Q: What surface of the target does the binder cover?

A: The binder, a nanobody, covers a mostly helical patch of the valyl-tRNA synthetase modifier from Muldoonvirus, where hydrophobic side chains lie beside acidic ones. All structures and outcomes here are computed, with no measurements behind them.

Q: These are the starting sequences, numbered sequentially rather than by an antibody scheme.

Target: MVKIVLGTILGLSLAMPATAKIYDPVMEENLKIARMFCVENSDCVNLLALELDDAYRKGKRLQGSDRPWNLNVNRQTKELTTLCDTAPNKQVCNVYRMKLLERFIEGLDGL

Binder: EVQLVESGGGTVQPGGSLRLSCEVSGTIFRRNPLGWDRQAPGKQRELVATISRGGSTYYADSVKGRFAISRDKDKNTVYLEMNNLKPEDTAVYYCDVKWPDIGTGSVSSSWGQGTQVTVSS

Predicted complex (target, then binder):
Amino acid sequence: MVKIVLGTILGLSLAMPATAKIYDPVMEENLKIARMFCVENSDCVNLLALELDDAYRKGKRLQGSDRPWNLNVNRQTKELTTLCDTAPNKQVCNVYRMKLLERFIEGLDGL
Amino acid sequence: EVQLVESGGGTVQPGGSLRLSCEVSGTIFRRNPLGWDRQAPGKQRELVATISRGGSTYYADSVKGRFAISRDKDKNTVYLEMNNLKPEDTAVYYCDVKWPDIGTGSVSSSWGQGTQVTVSS
């Protein structure tokens, strides 16, 4: 009984740590993106995942709003314009800014 | 140029409360994740709390449920409400701004001079 169940579902339901309480495909994508920037640094991964989640959720909240799609994107682009002005590494920050915008658009599109 | 000014530290008894403040200059406040780190004597600096640009929060396990980070956009100020303080919370607390650094796989930070919090009876 237990042998097959443990082998088959090990990553989904049993003995999961409290930090992985429930499967959240939105947060898993945020973490996947964050790991592209953060190598073996959990604080970096957690910080970026929070920022990406905010961007996605903001887009999601605007899904179905009266405002046209292009106005939502243009407004978000403008809000991010100064994100990197004082960043220690502007090139890295600009890549991050582009990922935030992309994640917002994914939320807006329902992806 | 980043300027961060911390205040609100002090000495309290165990179980007490403090509120730390950090004024953030320039455009950093509106456009960056902000946070609080701390460093106790003889220990490495550790993350305490982070607030994302959109208002989402993250806390170290050691302070979760006792500390609350927030911000006031009108005052360009970040707060750390600290409740039920314990002797192990004694440290210099730093307000900071965080940036990813792809080249090192790490997070670059800029932070202020710090404010001392002492919890003793």

The starting binder is the baseline. Its CDR1 residue Arg31 grazes target Thr82. Is R31E predicted to be better, worse or equivalent?

A: Equivalent. Glu31 hydrogen-bonds to Thr82, but binder Tyr58 loses contact with target Leu50, perhaps offsetting the gain. The baseline stays.

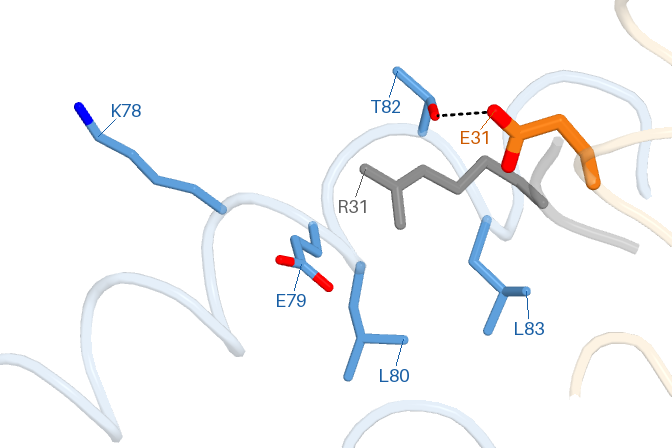
R31E near target Glu79 and Thr82, with the old side chain gray, the new one orange and target residues blue. Throughout, dashed lines are the polar contacts of just the one model drawn; the text counts only contacts that most of the models share.

Q: Pro33 in CDR1 rests on target Leu47, and Ile102 in CDR3 on Phe37 and Val92. How does P33R/I102V fare in the prediction?

A: About equally, so neither edit is kept. Arg33 forms a salt bridge with target Glu51, while Val102 meets Phe37, Leu48 and Tyr96. Their separate effects are unknown.

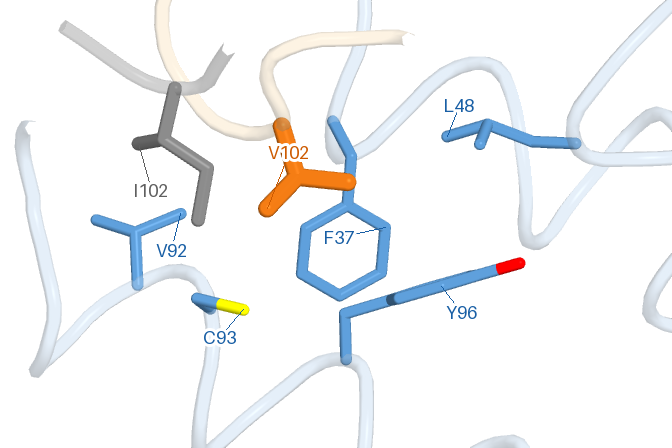
I102V among target Phe37, Leu48 and Tyr96, with the old binder overlaid on the new pose.

Q: Arg31 skims target Thr82, and Pro100 in CDR3 sits against Leu48. Does R31L/P100Y lose predicted affinity?

A: Yes, and no reliable pose emerges. Replacing a rigid proline with a bulky ring may disturb the loop, but either edit could be responsible.

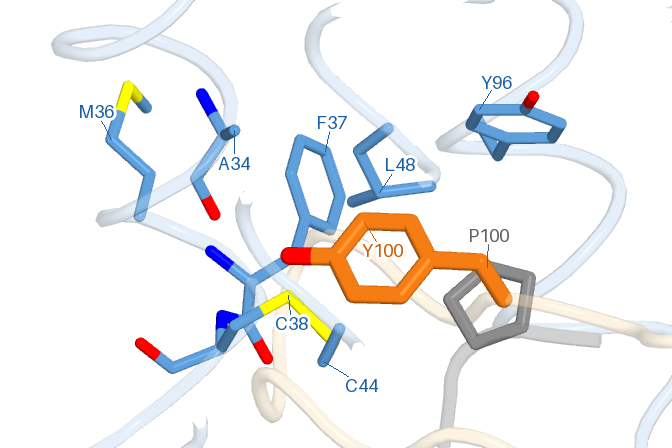
P100Y overlaid on the earlier pose, near target Phe37, Cys44 and Leu48.

Q: Arg53 in CDR2 brushes target Glu51, Asp54, Leu80 and Leu83. Is R53T expected to bind worse?

A: No, about equally. Thr53 keeps only a faint contact with Asp54, suggesting that the arginine contributes little despite the nearby acids.

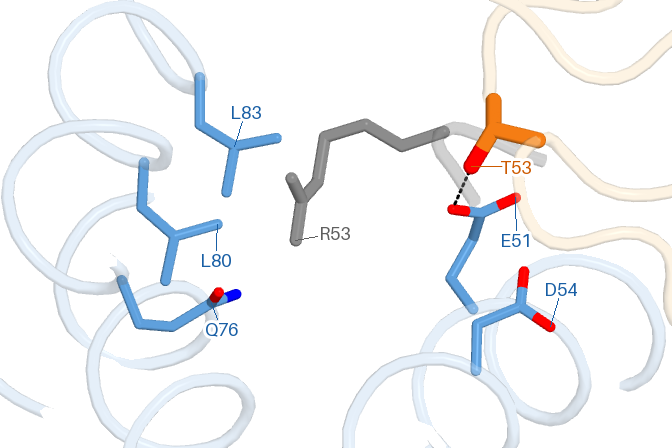
R53T near target Glu51, Asp54 and Leu83.

Q: Thr57 in CDR2 lightly touches target Leu50. How does T57K look for predicted binding?

A: Unchanged, and the baseline stands. Lys57 is just as marginal against Leu50 and finds no partner for its charge.

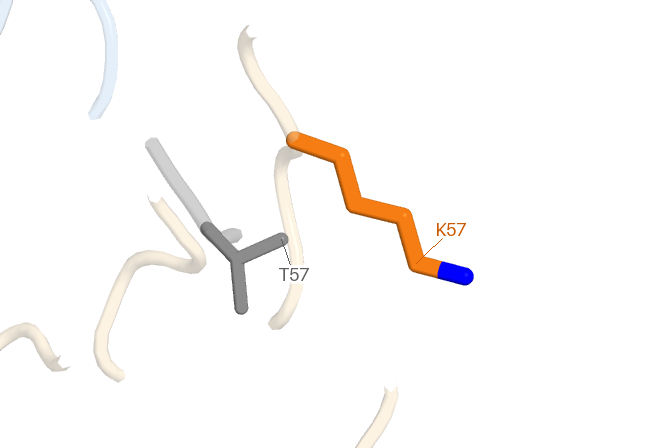
T57K, with no target residue close enough to draw.

Q: In CDR3, Ser106 grazes target Asn41 and Cys44, while Ser109 has no consistent contact. Do the predictions make S106T/S109K worth synthesizing for tighter binding?

A: Yes, and it becomes the baseline. Thr106 keeps the same light contacts, and Lys109 forms a salt bridge with target Asp43. That charge pairing is a plausible explanation, though neither edit is tested alone.

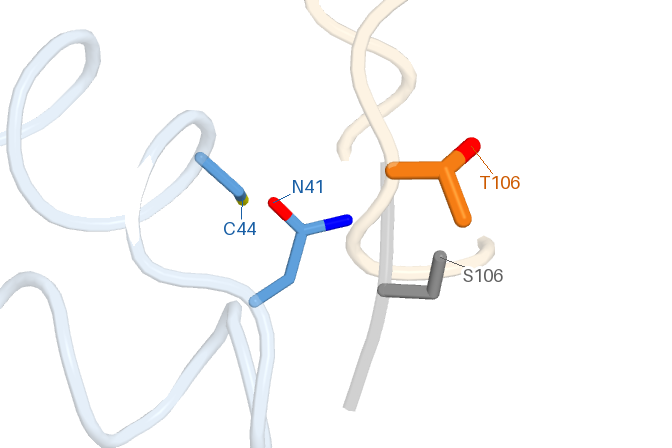
S106T beside target Asn41 and Cys44.

Q: Ser56 in CDR2 hydrogen-bonds to target Asp53 and Asp54, and Pro100 lies on Leu47 and Leu48. What is the computed verdict on S56W/P100R?

A: A worse binder, with no dependable pose. Tryptophan removes a small hydrogen-bonding hydroxyl, and arginine brings charge to a hydrophobic spot. Either could hurt.

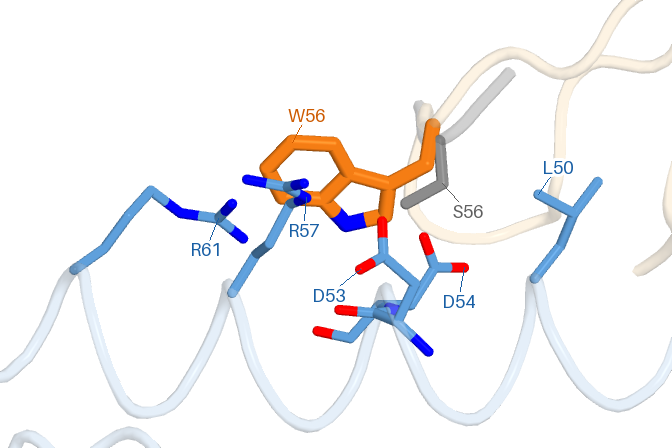
S56W overlaid on the earlier pose, near target Asp53, Asp54 and Arg57.

Q: Tyr58 in CDR2 leans on target Asn46 and Leu50. How does Y58F compare in the prediction?

A: About equally, so tyrosine stays. Phe58 keeps both contacts, suggesting that the ring matters more than the hydroxyl.

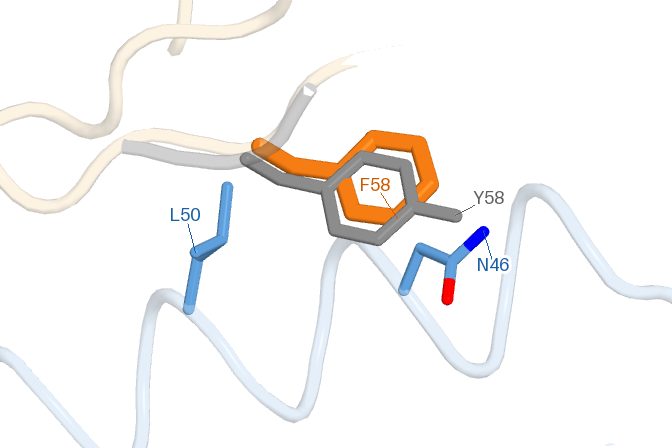
Y58F against target Asn46 and Leu50.

Q: In this baseline, Ile102 contacts target Leu48, Cys93 and Tyr96. Does I102Y cost predicted affinity?

A: No, it gains, and is carried forward. Tyr102 packs against target Glu51, Leu83, Cys93 and Tyr96 and hydrogen-bonds to Glu51. A ring with a polar tip seems to suit this hydrophobic pocket with an acidic edge. Binder Thr104 also replaces Asp101 against target Pro88, and binder Gly105 gains a backbone hydrogen bond with target Val39.

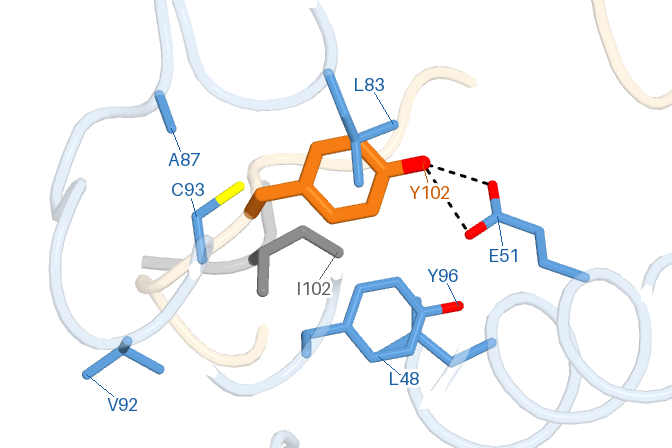
I102Y among target Glu51, Leu83, Cys93 and Tyr96.

Q: Gly105 in CDR3 has that backbone bond to target Val39. Is G105L predicted to bind worse?

A: Yes. Leu105 reaches target Phe37 and Val92, but the backbone bond disappears, and binder Lys98 leaves target Leu47. Glycine probably allows a close approach that added hydrophobic contact cannot replace.

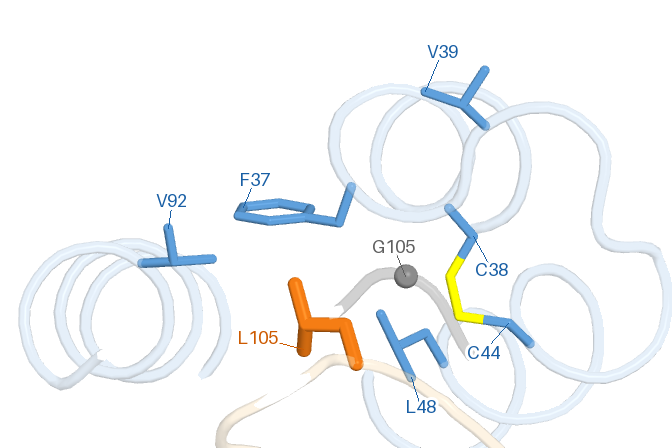
G105L near target Phe37, Val39 and Val92.

Q: Asp101 in CDR3 now only brushes target Pro88. What is the predicted outlook for D101G?

A: Very poor: binding deteriorates sharply. The pose shifts, leaving Gly101 faintly touching target Phe37 and Cys44. New contacts form with target Glu51 and Asp43, but CDR2 loses packing on Leu50 and a hydrogen bond to Asp53. Asp101 may hold the loop in shape.

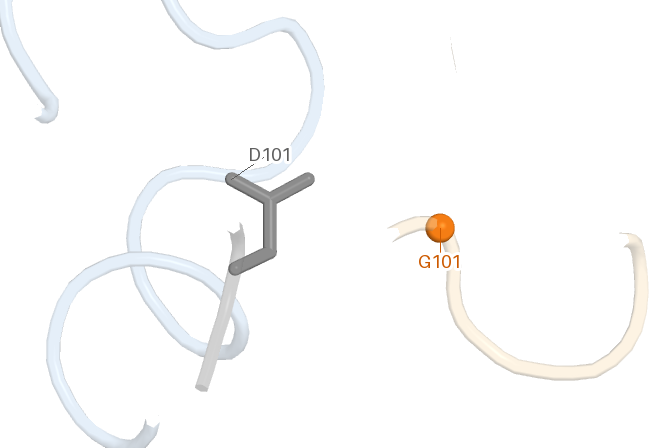
D101G with the old binder overlaid on the new pose and no target residue close enough to draw.

Q: Gly103 in CDR3 skims target Asn89 and Val92. Is G103T worth making for tighter predicted binding?

A: No, it is expected to bind far worse. Thr103 presses on Asn89 and binder Tyr102 gains target Leu48, but contacts with target Asp43, Asp53 and Pro88 are lost. A branched side chain may distort a turn that needs glycine.

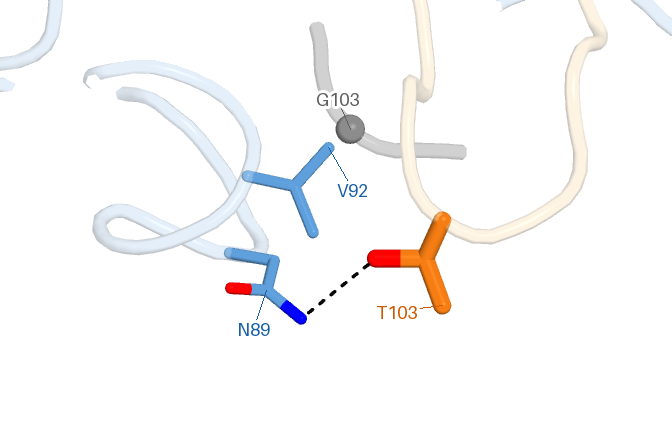
G103T beside target Asn89 and Val92.

Q: Thr104 in CDR3 rests on target Pro88. Is T104L computed to be better, worse or equivalent?

A: Better, making it the baseline. Leu104 stays on Pro88, whose nonpolar ring probably suits leucine. Binder Pro100 regains target Leu48, and Tyr102 adds a backbone hydrogen bond with target Asn89.

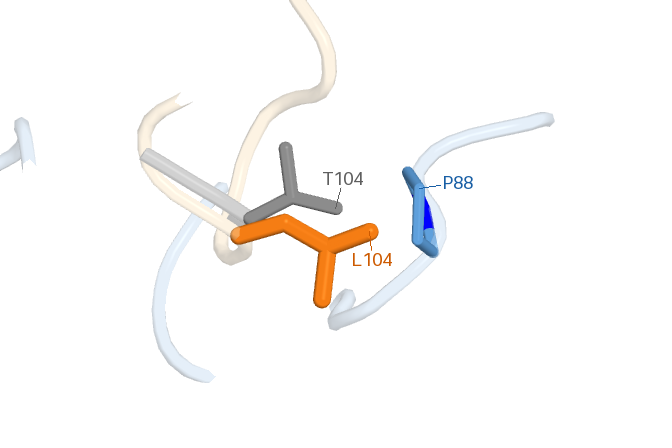
T104L against target Pro88.

Q: Ser56 lies against target Leu50 and Asp53 and hydrogen-bonds to Asp53 and Asp54. How does S56Q fare in the prediction?

A: Worse. Gln56 still bonds to Asp53 and packs against Asp54 and Arg57, but the hydrogen bonds to Asp54 vanish, as does binder Tyr102's bond to target Asn89. Glutamine seems too long for serine's close fit.

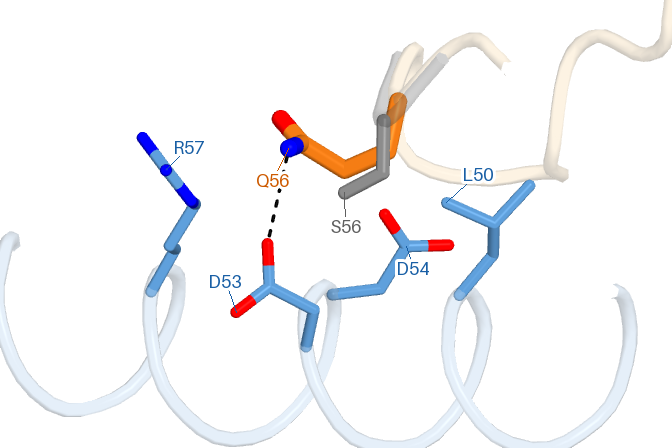
S56Q near target Asp53, Asp54 and Arg57.

Q: Trp99 in CDR3 has no lasting target contact. Does W99R lose predicted affinity?

A: No, it gains, and becomes the baseline. Arg99 only grazes target Leu47, so direct contacts do not explain the result. Positive charge near an acidic surface might help.

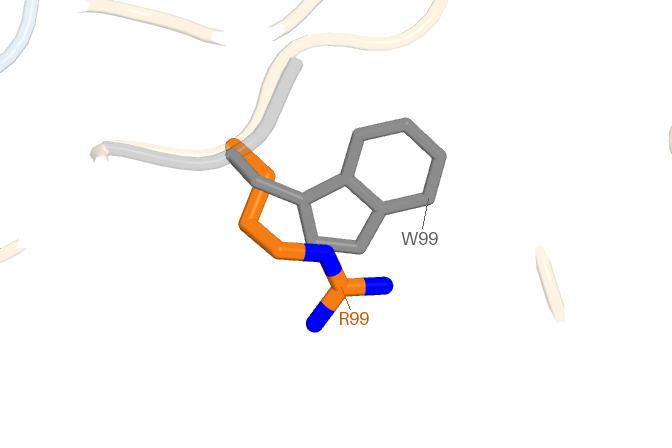
W99R, with no target residue close enough to draw.

Q: Tyr102 fills the pocket at target Leu83, Cys93 and Tyr96 and bonds to Glu51 and Asn89. Is Y102S expected to bind worse?

A: Yes, far worse, with no trustworthy pose. Serine keeps a hydroxyl but is probably too short to fill the pocket or reach Glu51.

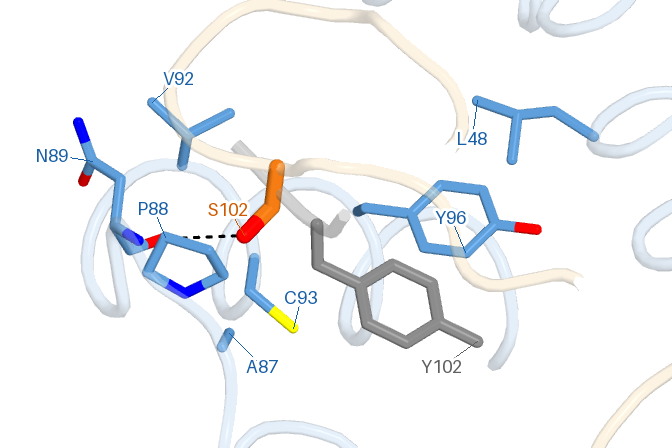
Y102S near target Asn89, Cys93 and Tyr96.

Q: Ser56 now hydrogen-bonds to target Asp53, Asp54 and Arg57. How does S56Y look for predicted binding?

A: Much weaker. Tyr56 lies against target Met27, Leu50 and Asp53 without those hydrogen bonds, and binder Tyr58 loses Leu50. The ring apparently holds its hydroxyl too far out to substitute.

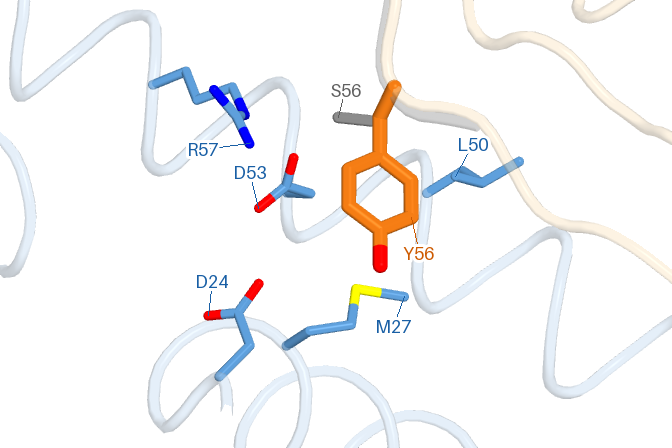
S56Y near target Met27, Leu50 and Asp53, with the old binder overlaid on the new pose.

Q: Ser56 holds those same polar partners, and Tyr102 occupies its pocket by target Glu51. Do the predictions justify synthesizing S56P/Y102H?

A: No, it is expected to bind far worse, and its pose is uncertain. Proline has no hydroxyl or backbone NH to donate, and histidine is shorter and more polar than tyrosine. Their effects cannot be separated.

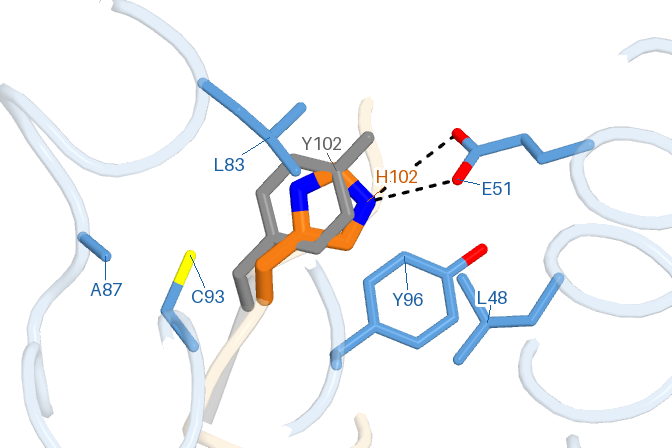
Y102H near target Glu51, Leu83 and Tyr96.

Q: Thr106 lightly touches target Asn41 and Cys44. What is the computed verdict on T106V?

A: A far worse binder. Val106 keeps both light contacts, while binder Tyr58 loses a hydrogen bond to target Asn46 and Ser56 gains a backbone bond to target Asp54. These changes hardly explain so large a drop. The hydroxyl, shared by serine and threonine, may support the loop.

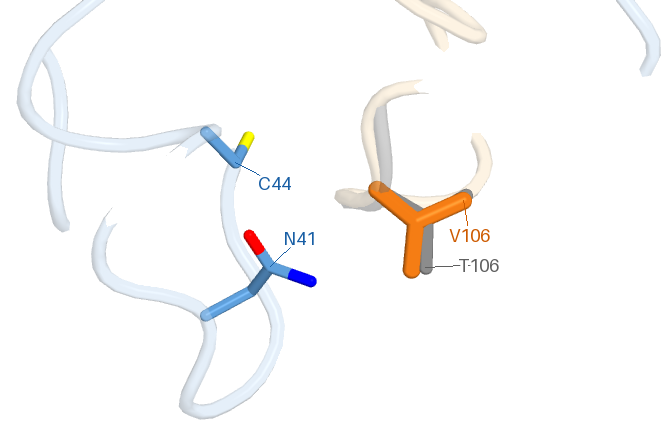
T106V beside target Asn41 and Cys44.

Q: Which design is best overall?

A: The one carrying W99R/I102Y/T104L/S106T/S109K, all in CDR3. It is predicted to bind far better than the start, with a confidently modelled interface.

Final binder: EVQLVESGGGTVQPGGSLRLSCEVSGTIFRRNPLGWDRQAPGKQRELVATISRGGSTYYADSVKGRFAISRDKDKNTVYLEMNNLKPEDTAVYYCDVKRPDYGLGTVSKSWGQGTQVTVSS

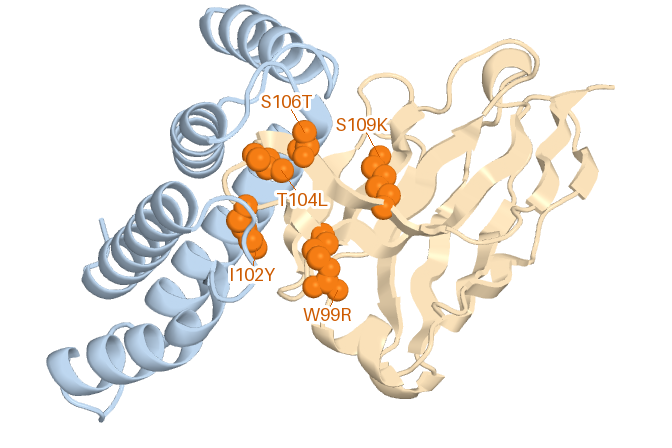
The final complex, with the target pale blue, the binder pale orange and changed side chains as orange spheres.

Q: What does this target want from a binder?

A: The predictions favor two anchors. In CDR2, a small hydrogen-bonding serine at 56 works with Ser52 and Gly54 to hold target Asp54, also reaching Asp53 and Arg57, while an aromatic ring at 58 covers target Asn46 and Leu50. In CDR3, tyrosine at 102 fills the pocket and bonds to target Glu51.

Around these, they favor leucine at 104 on target Pro88, arginine at 99, and the pairing of Thr106 with Lys109, which meets target Asp43. Nonpolar Pro33, Pro100 and Val107 on the binder cover target Leu47.

They argue against enlarging binder Ser56, shrinking Tyr102 to serine, adding side chains at Gly103 or Gly105, and stripping Asp101's side chain or Thr106's hydroxyl. Even residues with little target contact can matter greatly to the predicted fit.